# Shaping a minibinder interface on archaeal prefoldin subunit beta

The target, archaeal prefoldin subunit beta: MAYQIPKELQEKIANFEQLKTQLQMIISQKGELDARKREIDASVEALAENKEGEVYRRIGDILIKVRDRDALTAELKEESETLGVRLKSLESQEKTAREMYENLGREINESLKG

The starting binder, 76 residues long: SELSPEEEARVEAIADRILRVGNRVAKKMGLEILALFYDPDEDRWALVVGGREIEFERPPADEAALEREIERRLRQ

Predicted complex (target, then binder):
Amino acid sequence: MAYQIPKELQEKIANFEQLKTQLQMIISQKGELDARKREIDASVEALAENKEGEVYRRIGDILIKVRDRDALTAELKEESETLGVRLKSLESQEKTAREMYENLGREINESLKG
Amino acid sequence: SELSPEEEARVEAIADRILRVGNRVAKKMGLEILALFYDPDEDRWALVVGGREIEFERPPADEAALEREIERRLRQ
Repeated sequence: MAYQIPKELQEKIANFEQLKTQLQMIISQKGELDARKREIDASVEALAENKEGEVYRRIGDILIKVRDRDALTAELKEESETLGVRLKSLESQEKTAREMYENLGREINESLKG
Repeated sequence: SELSPEEEARVEAIADRILRVGNRVAKKMGLEILALFYDPDEDRWALVVGGREIEFERPPADEAALEREIERRLRQ
């Protein structure tokens, strides 16, 4: 143990690293949900563009002929809307975490100057 | 227009092949298949996966060839 930082500053640094980790996790989750939402939105467009003919899906080992395209579209639109709500929540969490992270970083920097 | 029972059975066999093979490729790539469209007037297929559309006029009967084609298109 050749070097020690004051305990109060050690706690600030630990909290800073915790906030950084939380922010990284929020950003990662936001990216995953955003990608999923874009895929669903594109799928809704594909349904709208392929109105003629027959539609098949496979669930497990069972081939299913889709009889109600509007119901499938409504399902996908509902999932997209749910993802949108979750994304707005993550955007708010990201803003809060980033602000706290930046504020604590300034506090640590000020303590190092002192 | 409706397909005859013989035509429907053939179309369903092709659809099952495309979806079985497609599911294998999609799983490898972390993608999800929405559905497979068949247009009997154009004799054309469209597989919707990962928000993308892959069109076939003659889907390969050989499953290995079909798998390679789906994977090739999804990597583009």

The site consists of a target strand, from Glu54 to Arg58, and its surroundings. Strand 1 of the binder pairs with it through main-chain hydrogen bonds, binder Leu36 to target Tyr56 and binder Tyr38 to target Glu54. Binder helix 1 covers target Tyr56 and Leu63 and forms salt bridges with target Arg58 and Lys65. The binder's strands and the loop before strand 1 also meet the target helix that carries Glu39, Ser43, Ala46 and Leu47.

Every structure is computed rather than measured, as is every effect, which comes from comparing modelled interfaces. Each round makes one or more swaps in the parent, the best binder so far.

## Helix 1 and the face of the sheet

Round 1 modifies the binder through L3Y, E12Q, A15M and V48T, and its predicted affinity falls sharply. In the parent, binder Glu12 lies against target Tyr56 and Leu63, binder Ala15 against target Tyr56, and binder Val48 against target Ala46. Binder Leu3 has no lasting contact. Methionine may be too long for the space alanine occupies, but the variant has no reliable placement on the target, and no single swap can be blamed. The parent stays.

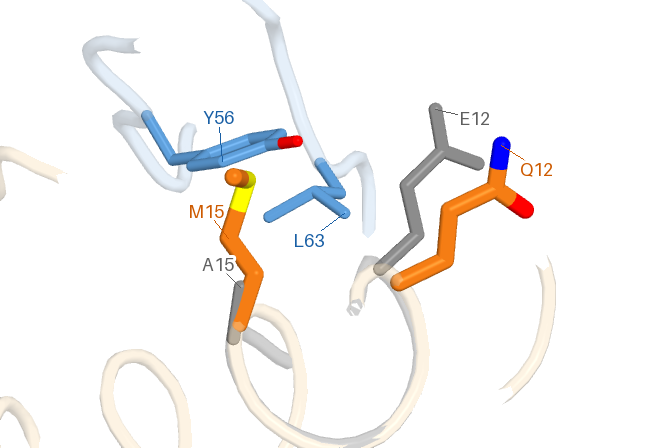
E12Q and A15M by target Tyr56 and Leu63, with the variant laid onto the parent's pose, old side chains gray, new ones orange and target residues blue. Each close-up shows one of several predicted models, with close polar atoms joined by dashes; the text follows the consensus of the predictions, so the two can differ.

Round 2 tests F37N, V48Y, G50N and E53T, and predicted affinity is far down. The parent's Phe37 rests on target Leu47, Asn50 and Val55, a largely nonpolar patch that asparagine would probably cover poorly. Tyrosine at binder position 48 may crowd target Ala46. The other swaps alter binder Gly50, which grazes target Glu39, and binder Glu53, which hydrogen-bonds to target Asn50. With no dependable pose for the variant, these explanations remain tentative, and the swaps are dropped.

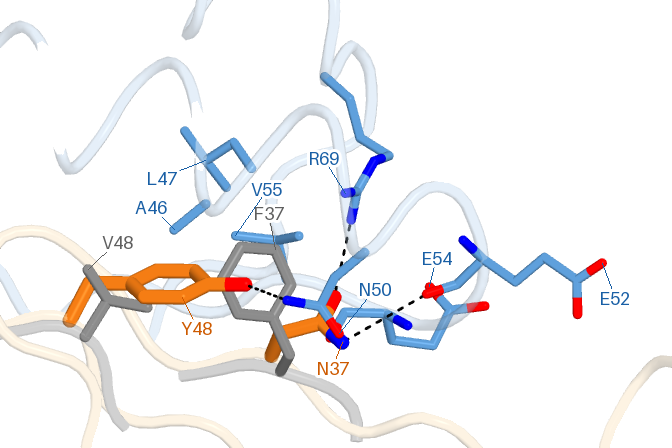
F37N and V48Y with target Ala46, Leu47, Asn50, Val55 and nearby residues.

In round 3, the pair L3M and L36F is predicted to reduce affinity greatly compared with the parent. Binder Leu3 has no steady partner, whereas binder Leu36 pairs with target Tyr56, so position 36 is the likelier cause. Phenylalanine has the same main-chain groups, but its rigid ring may disturb the packing around them. The variant finds no well-defined binding position and is set aside.

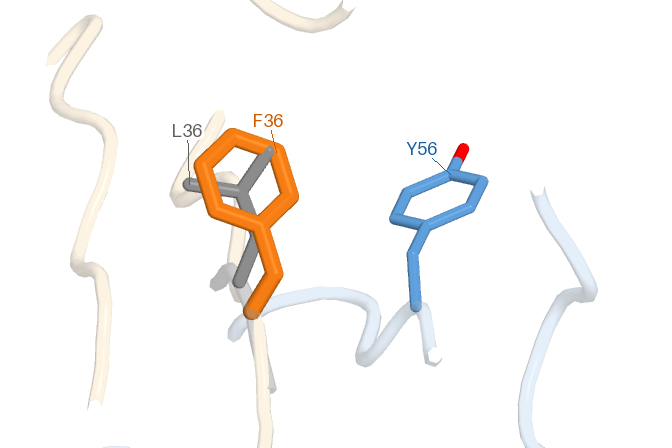
L36F beside target Tyr56.

## Strand 1 and its neighbors

Judged against the parent, round 4's L31K, A35F, Y38F and E53Q confer improved predicted binding. The clearest change is at binder position 35. Alanine only brushes the target strand, while phenylalanine reaches target Ser43, Arg57, Leu72 and Leu76, apparently filling a partly hydrophobic recess between the strand and the helices. Binder Gln53 keeps the hydrogen bond to target Asn50 and removes a negative charge from beside target Glu49.

Binder Lys31 skims target Glu39 as leucine did, and binder Phe38 keeps the pairing with target Glu54. Nearby, binder Glu32 gains a main-chain hydrogen bond to target Glu39, and binder Leu34 leaves target Ser43. Added burial and reduced repulsion are both plausible causes, though neither is isolated. All four swaps enter the new parent.

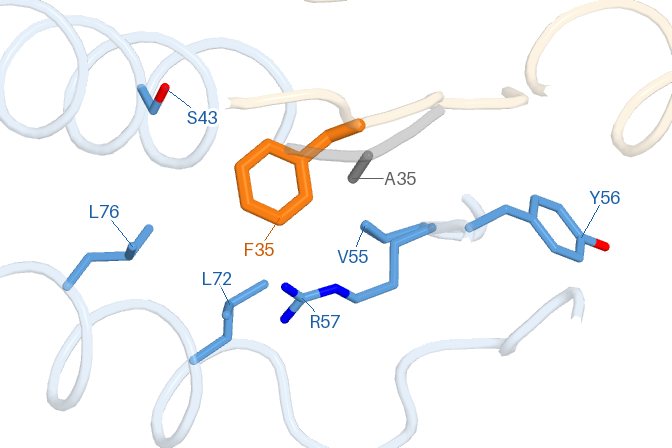
A35F among target Ser43, Val55, Tyr56, Arg57, Leu72 and Leu76.

When you put E12I and F37R into the binder in round 5, predicted affinity falls. Binder Ile12 hardly reaches target Leu63, which the glutamate lay against. Binder Arg37 hydrogen-bonds to the main chain of target Ala46 and still meets target Asn50, but gives up the ring's contacts with target Leu47 and Val55. Binder Phe35 picks these up while losing target Leu76, and binder Arg44 and Gln53 lose their hydrogen bonds to target Asn50. A charged side chain seems a poor substitute for the ring, although either swap could be responsible. Neither is kept.

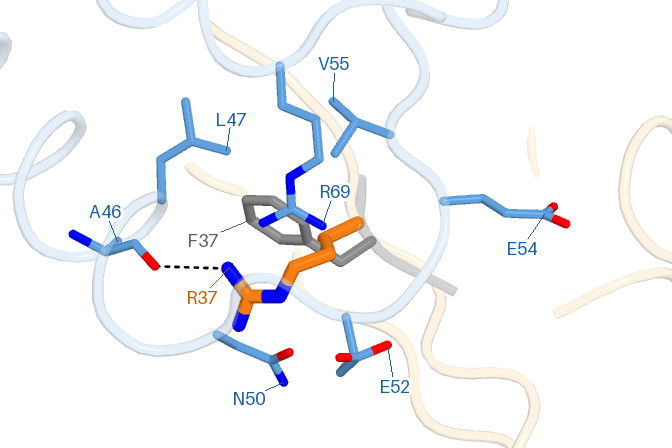
F37R with target Ala46, Leu47, Asn50, Val55 and their surroundings.

Round 6 tests D16A and F38Y, and predicted affinity is steeply down. Binder Ala16 cannot make the aspartate's salt bridge with target Arg58, while binder Tyr38 still pairs with target Glu54. Contacts along helix 1 also rearrange: binder Val11 and Leu19 leave target Tyr56, and target Arg58 turns to binder Glu32 and Ile33. This suggests that Asp16 helps hold the binder helix in register, though the restored tyrosine may contribute to the loss. The parent is unchanged.

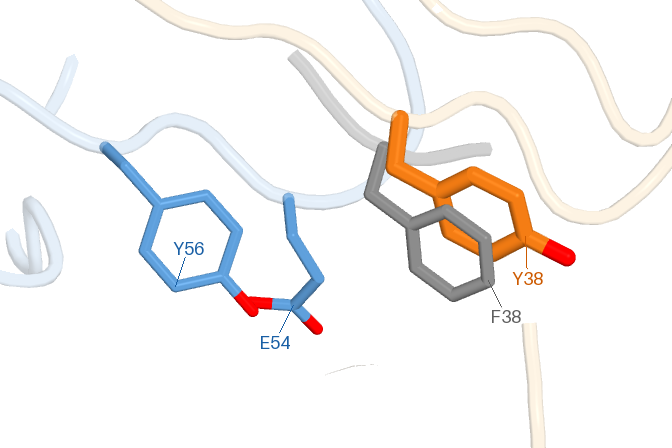
F38Y beside target Glu54 and Tyr56.

## From helix 1 through the loop to the paired strand

In round 7, E32M is predicted to leave affinity close to the parent's. Binder Met32 keeps the main-chain hydrogen bond to target Glu39 and leans on target Arg36. Meanwhile binder Phe35 gains target Leu47 but loses target Arg57, Leu72 and Leu76. The gains and losses may offset one another, and the swap is not carried forward.

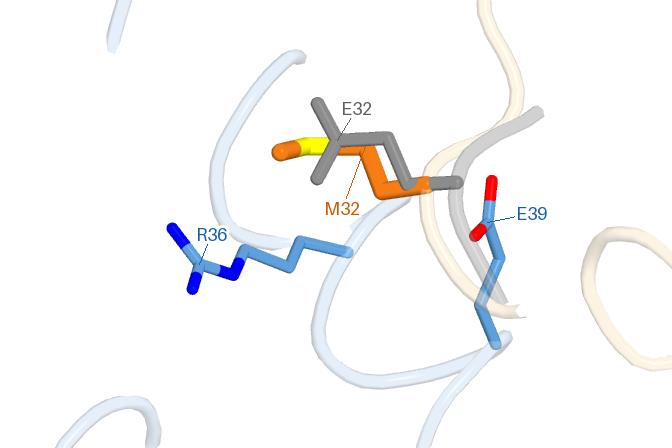
E32M with target Arg36 and Glu39.

Set against the parent, round 8's A15P gives greatly diminished predicted binding. Binder Ala15 nestles against target Tyr56 and Leu63, whereas proline makes no stable contact. Proline lacks the amide hydrogen needed within a helix, so it probably distorts helix 1. The binder shifts, losing the contacts of its Glu8, Val11 and Glu12 with target Lys65, Tyr56 and Leu63, respectively. New contacts, including a salt bridge from binder Lys27 to target Asp61, evidently do not compensate. Alanine stays.

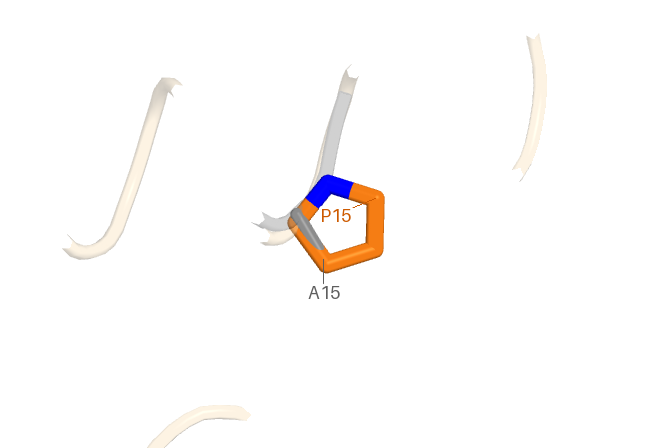
A15P, with the old binder laid onto the new pose and no target residue close enough to be drawn.

Round 9 alters the binder through I33L and L36H, and its modelled affinity drops a long way. Binder Ile33 sits against target Glu39, a contact that the differently branched leucine fails to hold. Binder His36 still pairs with target Tyr56, but puts a polar ring in place of an aliphatic side chain. The contacts change too little to explain so large a loss fully. Both swaps are discarded.

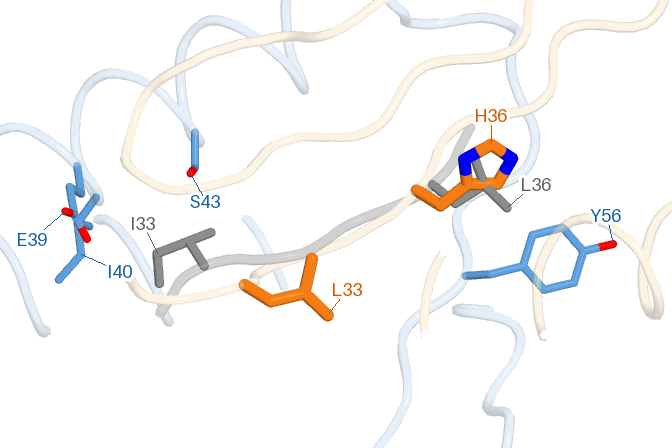
L36H and I33L with target Glu39, Ile40, Ser43 and Tyr56.

Round 10 tests E12Y, L36F, F38P and G50N, and expected affinity is much lower. No trustworthy pose emerges, so only the parent's contacts offer guidance. Binder Phe38 pairs through its main chain with target Glu54, and proline, unable to donate a hydrogen bond, probably disrupts that pairing. The set also repeats the ring at binder position 36, enlarges the side chain facing target Leu63 and replaces a loop glycine near target Glu39. Any of these could contribute, and none is retained.

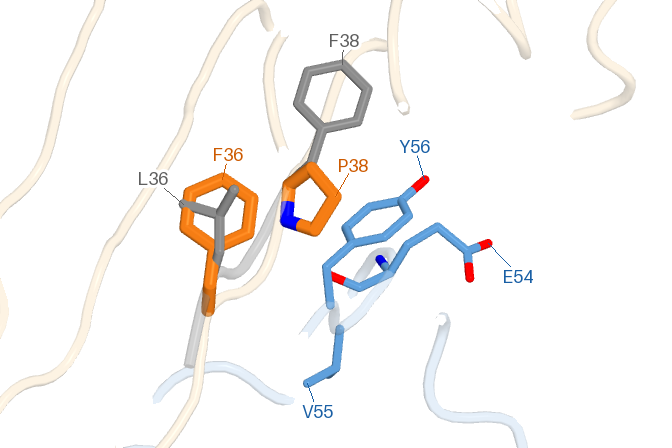
L36F and F38P by target Glu54, Val55 and Tyr56, with the variant laid onto the parent's pose.

In round 11, R20K, L34A, L36A and D39I together are predicted to roughly preserve the parent's affinity. Binder Lys20 still lies along target Arg58, binder Ala34 grazes target Arg57 as leucine did, and binder Ile39 only skims target Asn50 and Gly53. A little packing is gained elsewhere, while binder Arg44 loses its hydrogen bond to target Asn50. Binder Ala36 keeps the pairing with target Tyr56, which suggests that this position accepts a smaller side chain more readily than a ring. The parent stays.

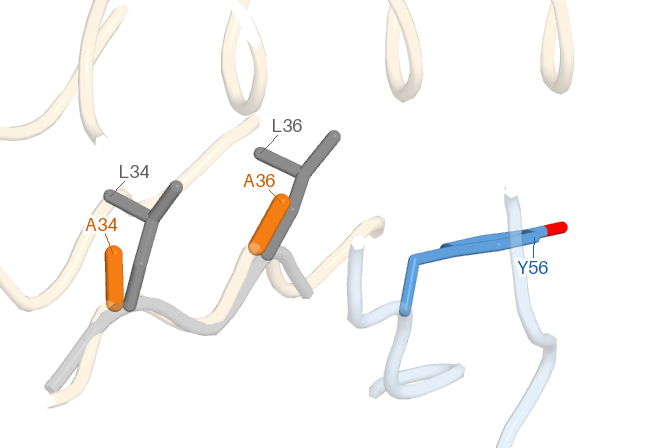
L36A and L34A near target Tyr56.

## Along the target helix

Judged against the parent, round 12's E32G confers stronger predicted binding. Binder Gly32 retains the main-chain hydrogen bond to target Glu39, and binder Val48 now reaches target Ser43. Removing a negative charge near target Glu39 is unlikely to be the whole reason, because methionine also removes it and brings no gain. More plausibly, glycine's conformational freedom lets the loop settle against the target helix. The swap joins the parent.

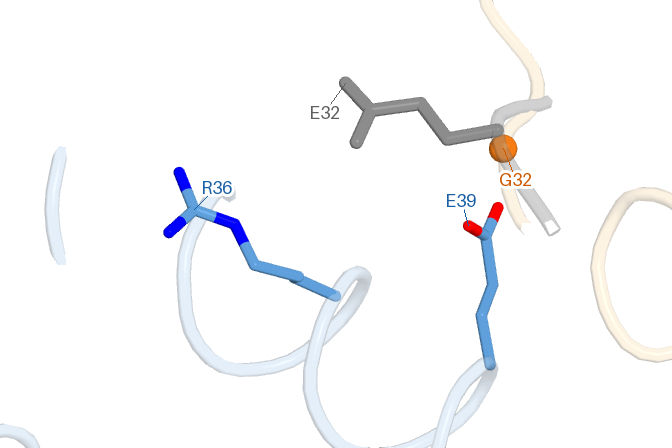
E32G with target Arg36 and Glu39.

When you put L34V and V48A into the binder in round 13, predicted affinity rises. Binder Val34 touches target Tyr56 and Arg57 only lightly, and binder Ala48 gives up most of valine's contact with target Ser43 and Ala46. The gains appear elsewhere. Binder Asn23 hydrogen-bonds to the main chain of target Arg58, while target Glu39 receives packing from binder Lys31 and a main-chain hydrogen bond from binder Ile33. Smaller side chains may let the surfaces approach more closely, although the two swaps cannot be separated. Both pass into the parent.

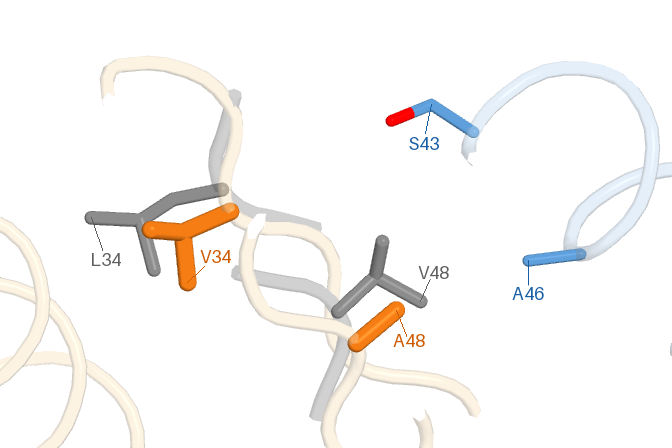
V48A and L34V with target Ser43 and Ala46.

## Strand, helix and loop positions

Round 14 modifies the binder through F38K, and its predicted affinity holds about steady. Binder Lys38 pairs with target Glu54 just as phenylalanine does. Binder Pro40 gains contact with target Glu52 and Gly53, while binder Val11 loses target Tyr56. That such different side chains perform alike suggests the main chain does most of the work here. The parent keeps Phe38.

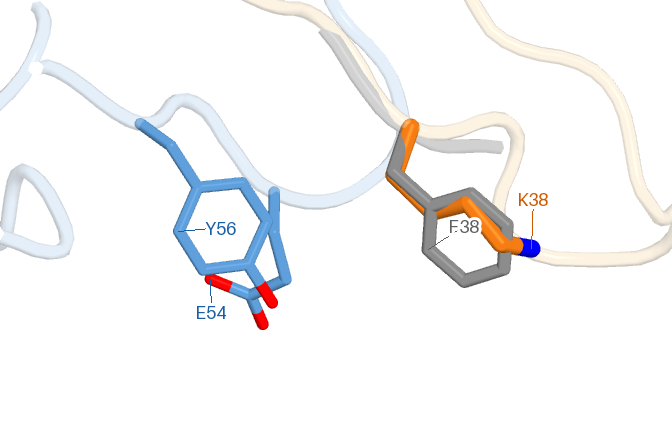
F38K beside target Glu54 and Tyr56.

Round 15 tests E8A, and predicted affinity is essentially flat. The salt bridge from binder Glu8 to target Lys65 disappears, and alanine offers nothing in its place. Ion pairs open to water often contribute little, which may be the case here. The swap is not adopted.

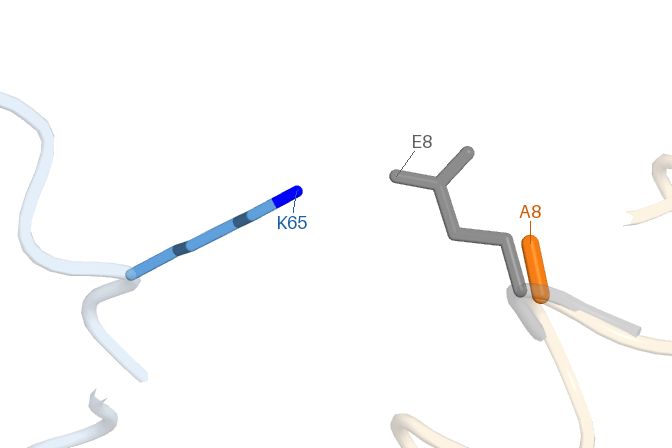
E8A with target Lys65.

In round 16, P60S is predicted to maintain about the same affinity as the parent. Neither proline nor serine in this binder loop makes a persistent contact with the target, consistent with the lack of effect. The parent stands.

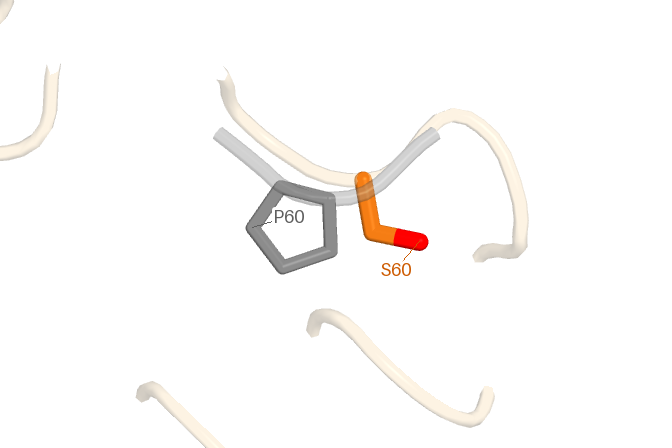
P60S, with no target residue close enough to be drawn.

## The whole interface

The best design is the parent established in round 13. It carries L31K, E32G, L34V, A35F, Y38F, V48A and E53Q, has a confidently modelled interface, and is predicted to bind far better than the start.

Its sequence: SELSPEEEARVEAIADRILRVGNRVAKKMGKGIVFLFFDPDEDRWALAVGGRQIEFERPPADEAALEREIERRLRQ

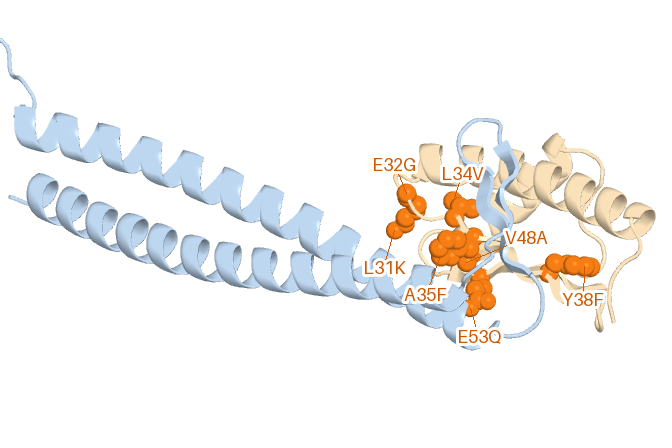
The whole final complex, with the target pale blue, the binder pale orange and the side chains that differ from the start as orange spheres.

The predictions favor a binder strand whose positions 36 and 38 pair with target Tyr56 and Glu54, supported by aromatic side chains at 35 and 37 that cover target Leu47, Val55, Leu72 and Leu76. On binder helix 1, they favor a small Ala15 and nonpolar Leu19 over target Tyr56, with Asp16 opposite target Arg58. The salt bridge from binder Glu8 appears dispensable. Toward the target helix, the preferred binder has a flexible Gly32, a branched Ile33, compact side chains at 34 and 48, and a neutral, hydrogen-bonding Gln53 near target Glu49 and Asn50.

The predictions argue against proline in the binder's contact helix or paired strand, rings at 36, a polar or charged side chain at 37, added bulk at 15 or 48, and loss of the acid at 16. Among the gains and losses, only the benefit of Gly32 and the cost of Pro15 rest on single swaps, so the other preferences remain inferences from swaps made together.